Redesigning a minibinder against Cas2

The target is the CRISPR-associated endoribonuclease Cas2 from Chloroflexota: MRCLLIYDIPNDRARQKIADACLDYGLQRIQYSAFSGNLSRTHQRELMTEVKRRLGKNAGNIQLFTFPDDIWNARRVINQGESHE

The starting design is a 67-residue minibinder: MSEEKKELAILMLTNIFEAMRSFDKQADEYLKENGGKETPEFRKMVKEFDKTISGQLNALQEVLSSQ

In silico complex, binder last:
């Protein structure tokens, strides 16, 4: 299942530790505050537990979104120049 | 999921990623003009964009879960 993790974390050190956790789980950075990749349900739960732990008492917002692979893969086709309304 | 909902979900996700890509370019331009500094203004830009994109992602999740 394709996942997208988005965060808003003001503290630089906490933000770096959380980015590191995303990389450890095999996600790839796709923009300043977003990581994407495929995770099992078990790994999704583990990642969210770990990023909560790394956030600690710092202010922040972390969200994990999941998408069916066929929706995700069709997105890439559209980005290559096909127009659909 | 119906074909109509599937097509809507694909369009919504495409628009979300185009917005993310456009913001990434905008953020890079800001940093180049500001010596690579993540100023408080830059962080506000990121925060406002993250709020907007989260709302769009939540709407997409509702479309996906309405099946």
């Amino acid at each position: 299942m394709r996942c997208l993790l988005i965060y808003d974390i003001p503290n630089d050190r906490a933000r770096q530790k959380i980015a590191d956790a995303c990389l450890d789980y095999g996600l790839q950075r796709i923009q300043y505050s977003a990581f994407s990749g495929n995770l099992s349900r078990t790994h999704q739960r583990e990642l969210m537990t770990e990023v909560k732990r790394r956030l600690g008492k710092n202010a922040g917002n972390i969200q994990l979104f999941t998408f069916p692979d066929d929706i995700w893969n069709a997105r890439r086709v559209i980005n290559q120049g096909e127009s659909h309304e | 999921m119906s074909e109509e909902k599937k097509e809507l979900a694909i369009l919504m996700l495409t628009n979300i990623f185009e917005a993310m890509r456009s913001f990434d370019k905008q953020a890079d331009e800001y940093l180049k003009e500001n010596g690579g500094k993540e100023t408080p203004e830059f962080r506000k830009m990121v925060k406002e964009f993250d709020k907007t994109i989260s709302g769009q992602l939540n709407a997409l999740q509702e479309v996906l879960s309405s099946q």

The site spans a sheet (target I6, D8, Q63, F65 and F67), a short helix (target I71 and W72), and loops carrying target Y32 and R75. The binder's first helix runs from target I71 toward Y32, while its second lies across the sheet. All structures and effects on binding here are computed and have not been tested experimentally.

Each round mutates the binder and compares it with the current lead, the best design so far.

The way I see it, T14->L with E38->D is a predicted non-event for binding. In the first helix, the larger leucine trades target I78 for R75. The shorter loop aspartate gives up a salt bridge to target R15 and sits near the like-charged target D12. Contacts form at target L4 and D8 and vanish at Y32, so gains and losses may cancel.

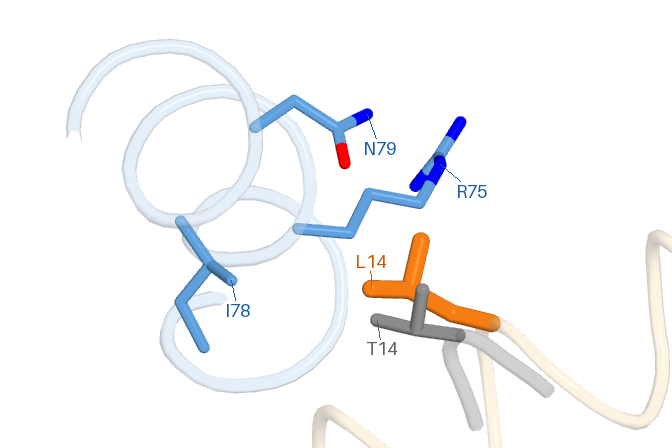
T14->L near target R75 and I78, with the old side chain gray, the new one orange and target residues blue. Dashes in these pictures mark polar contacts in a single prediction; the text counts only contacts that most of the models share.

Quick pass on L11->F with L13->P: the pair is predicted to hurt binding. Binder L11 has no steady partner, but L13 nestles among target F67, I71, W72 and R75. Proline would shrink that contact and disrupt the helix, a likely cause, though the variant cannot be placed reliably.

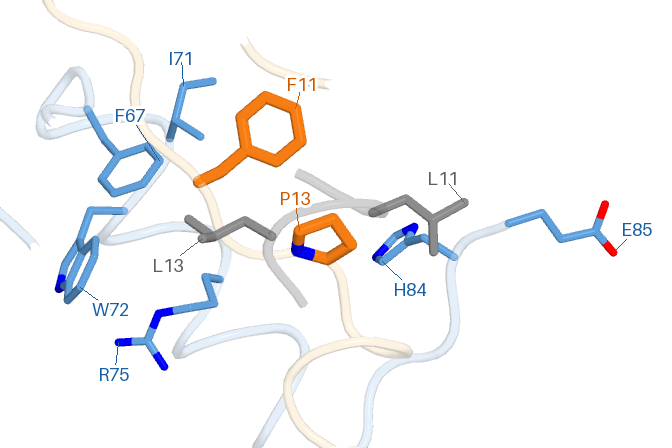
L13->P and L11->F, overlaid on the earlier pose, with target F67, I71, W72 and R75.

Following T14->S and E38->Q, the binder is expected to hold as tightly as the current lead. Serine drops a methyl group beside target I78, and glutamine removes the charge that pairs with target R15. Neither contact seems essential, although the new pose is uncertain.

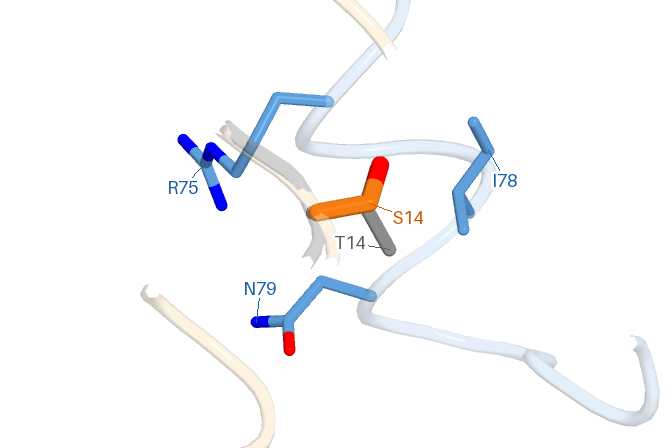
T14->S near target R75 and I78.

The binder bearing A9->N and E18->P is predicted to stick less well than the current lead. Asparagine puts a polar group where alanine meets the hydrophobic target I71. Binder E18 only grazes target N79, but proline there would break the helix's hydrogen bonding. With no dependable pose, either could be responsible.

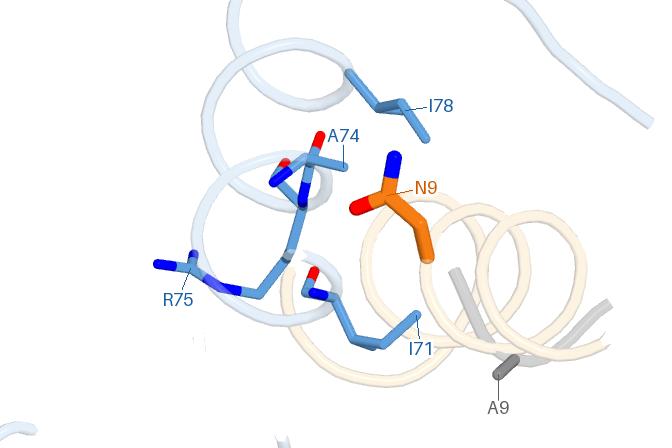
A9->N, overlaid on the earlier pose, near target I71 and A74.

Under A9->I and M20->R, modeled binding is worse. Isoleucine adds bulk against target I71, and arginine brings charge where methionine rests on target I30 and Q31. The model settles on no clear arrangement, leaving the cause open.

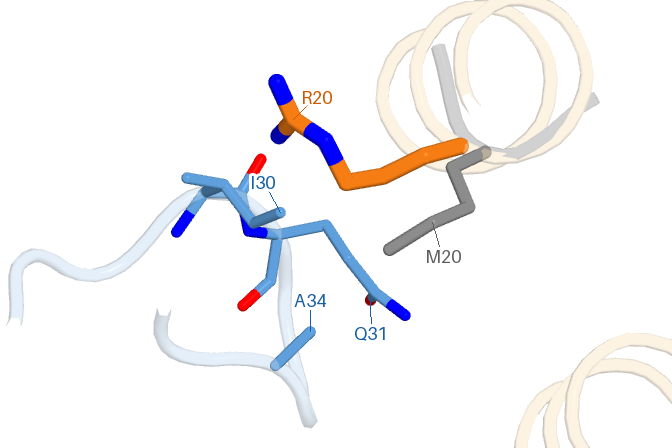
M20->R, overlaid on the earlier pose, near target I30 and Q31.

As I read the prediction, T14->S with M20->F makes no real difference to binding. Serine again trims the side chain facing target I78, while phenylalanine keeps position 20 hydrophobic near target I30. The ring seems tolerated, but its placement is unclear.

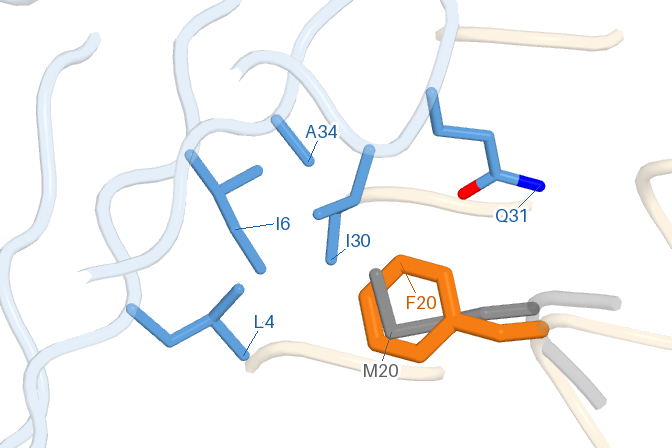
M20->F among target L4, I6, I30 and Q31.

A quick pass on R21->E with N58->E suggests no change in predicted binding. The first removes a positive charge near target R75 without finding a new partner. The second, in the other helix, swaps packing on target F65 for a hydrogen bond to Q63. Both sound helpful, yet the starting design remains the current lead.

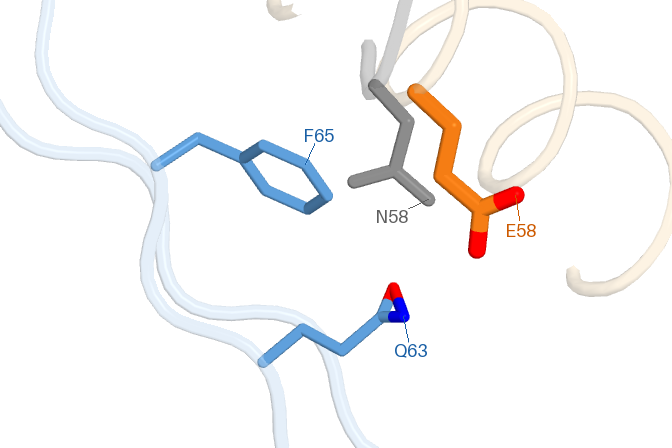
N58->E beside target Q63 and F65.

Following L11->D and F17->L, the binder is predicted to bind more tightly. Position 11 still has no steady partner. The smaller L17 keeps target W72 and R75 but releases I30, and binder M20 now reaches target L4. Leucine may let the helix settle better, though the contacts do not clearly explain the gain. Both mutations carry forward.

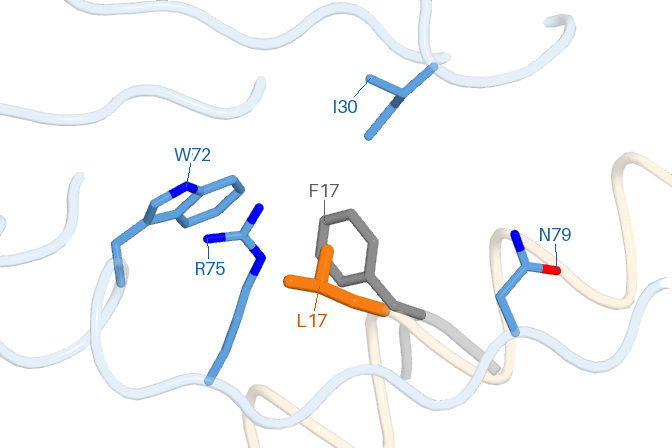
F17->L among target I30, W72 and R75.

The binder bearing I10->F and F42->L is expected to stick worse than the current lead. A ring may crowd the spot where I10 meets target I71 and A74, while leucine removes the second helix's aromatic contact with target Y32. No trustworthy pose separates these possibilities.

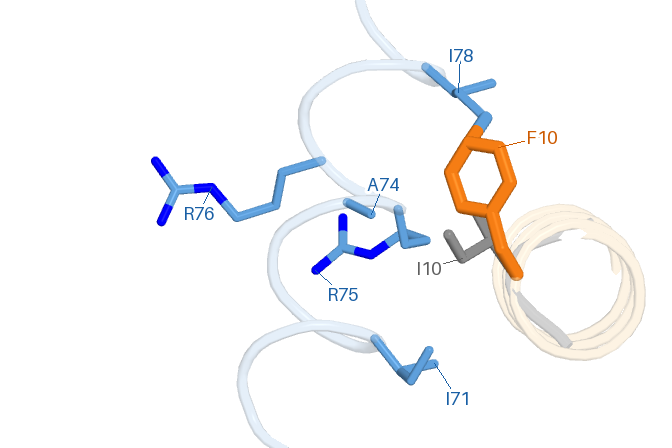
I10->F near target I71 and A74.

Under T14->S and D50->V, predicted binding is far better. Where threonine only brushes target R75, serine hydrogen-bonds to the backbone of target R76. In the second helix, valine packs against target D8, which the aspartate repelled. Binder N15 and R43 also gain hydrogen bonds to target R76 and Y32. Earlier pairs containing S14 were neutral, so relief of repulsion is a plausible driver, though it is not tested alone. This becomes the current lead.

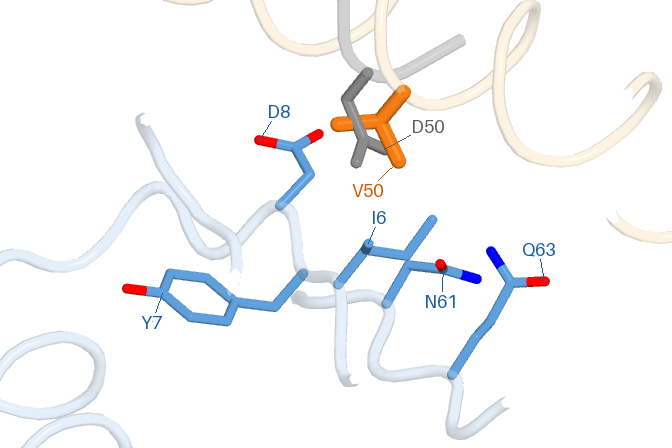
D50->V near target I6, D8 and N61.

The way I see it, M20->R with N58->Y is a large predicted loss for binding. Arginine moves from target L4 to I30 without finding a charge partner, and tyrosine, like the asparagine before it, hardly reaches target F65. Binder D24, E38 and R43 lose hydrogen bonds to target Y32 as A27, D28 and L31 take over there. The unpaired charge and this rearrangement may both cost something.

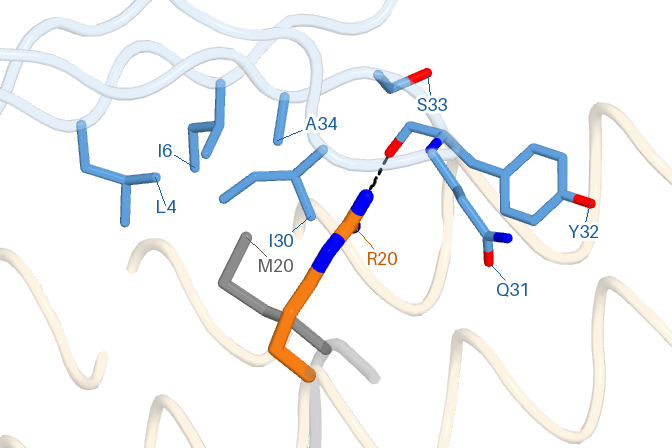
M20->R near target L4, I30 and Y32.

Quick pass on F23->E with S54->Q: the modeling says it helps binding. Glutamate replaces a ring that only skims target Y32, and hydrogen-bonds to target Q31. Serine's bond to target Q63 gives way to a longer glutamine that packs on I6 and Q63 and bonds to N61. Binder K47 also gains a salt bridge to target D8. Long polar side chains appear to suit this area, and both are kept.

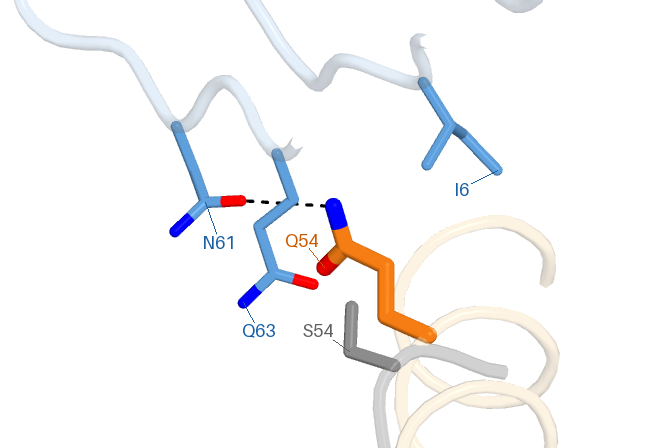
S54->Q with target I6, N61 and Q63.

Following M20->R and L57->Q, the binder is expected to bind more tightly. The pose shifts, and R20 leaves methionine's partners (target L4, I30 and Q31) to pack on I6, hydrogen-bond to the Y7 backbone and form a salt bridge with D8. Binder Q57 keeps target F65, trades F67 for I6, and bonds to Q63. Binder E18 gains a salt bridge to target R76, while E23 loses its bond to Q31. Arginine featured in two earlier losses, so its value probably depends on surroundings that let it reach target D8. This is the new current lead.

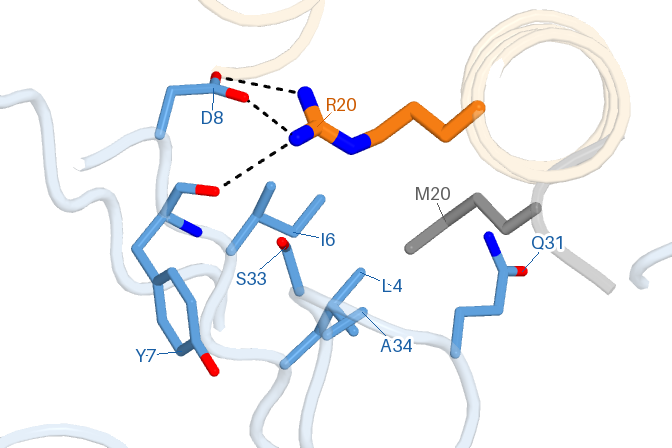
M20->R with target I6, Y7 and D8.

The binder bearing D11->L and Q57->M is predicted to stick far worse than the current lead. Binder D11 now forms a salt bridge with target R76, which leucine cannot. Methionine packs on target L4, F65 and F67 but forfeits the bond to Q63. The pose shifts, and binder N15 and E18 also release target R76. Hydrophobic packing apparently cannot replace these polar links.

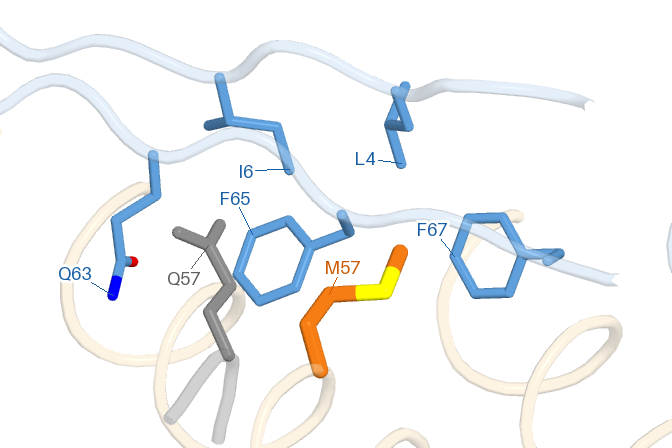
Q57->M among target L4, Q63, F65 and F67.

Under E18->Q and Q57->N, computed binding is much worse. Glutamine lacks the charge that pairs E18 with target R76, and asparagine may be too short to span target I6, F65 and Q63. These are inferences from the current lead, since the variant has no reliable pose.

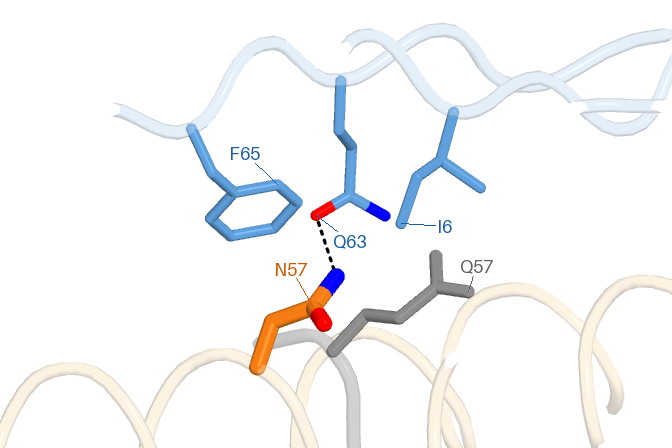
Q57->N near target I6, Q63 and F65.

To my eye, M1->V with R20->M is a heavy predicted loss for binding. Valine shortens the terminal residue touching target I71, and methionine cannot make arginine's polar bonds to target Y7 and D8. The latter looks costlier, but the pose is uncertain and the mutations come together.

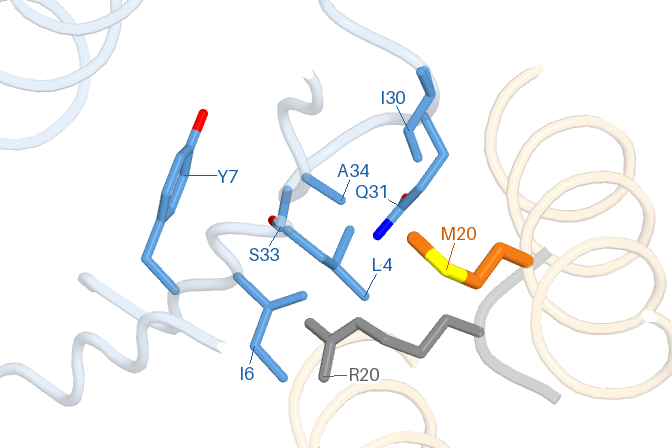
R20->M near target I6, Y7 and Q31.

Quick pass on I10->Q with D28->E: it is predicted to hurt binding badly. Glutamine still touches target I71 and A74, but offers a polar amide to hydrophobic partners. The longer glutamate loses both packing and a hydrogen bond with target Y32. Binder A9 also leaves target I71, and D11 and S14 release R76, suggesting that the first helix loosens.

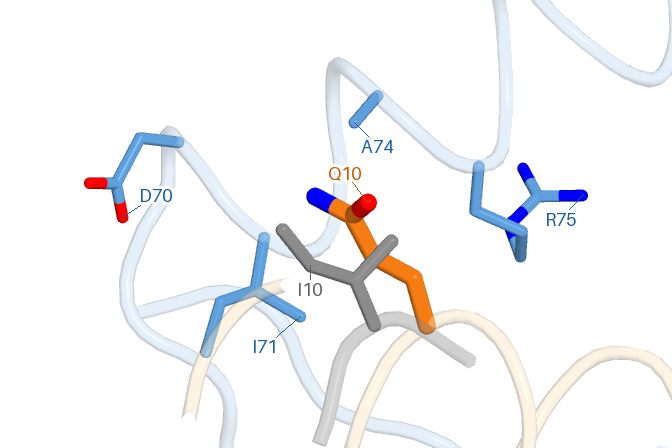
I10->Q near target I71 and A74.

The best design overall comes from round 13 and is predicted to bind far better than the start. It carries L11->D, T14->S, F17->L, M20->R, F23->E, D50->V, S54->Q and L57->Q.

Final sequence: MSEEKKELAIDMLSNILEARRSEDKQADEYLKENGGKETPEFRKMVKEFVKTIQGQQNALQEVLSSQ

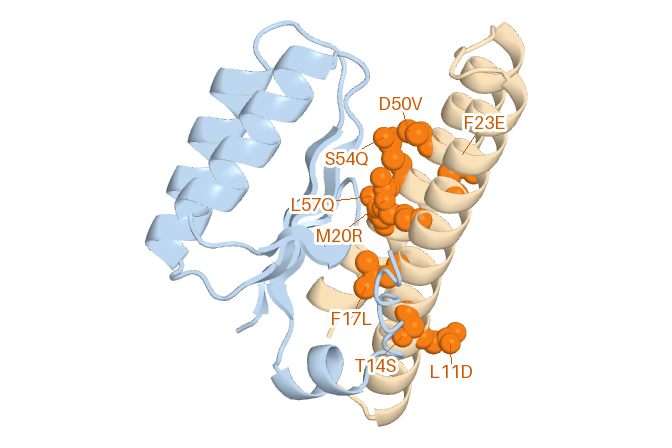
The final complex, with the target pale blue, the binder pale orange and the mutated side chains as orange spheres.

The predictions favor hydrophobic side chains at binder positions 9, 10 and 13, against target F67, I71, W72 and A74, with L60 and L64 covering target F65 and F67. They favor acidic and hydrogen-bonding groups around target R76, supplied by binder D11, S14, N15 and E18. Target D8 appears to want a neutral neighbor at binder position 50 and an arginine at 20, provided it can reach. Glutamines at binder 54 and 57 suit the sheet's mix of polar and hydrophobic residues, while binder D28 holds target Y32.

The same predictions argue against prolines in the first helix, an acid facing target D8, bulky or polar replacements at binder 9 and 10, and removing the polar links to target R76 and Q63. Because mutations come in pairs, each single-position preference remains an inference.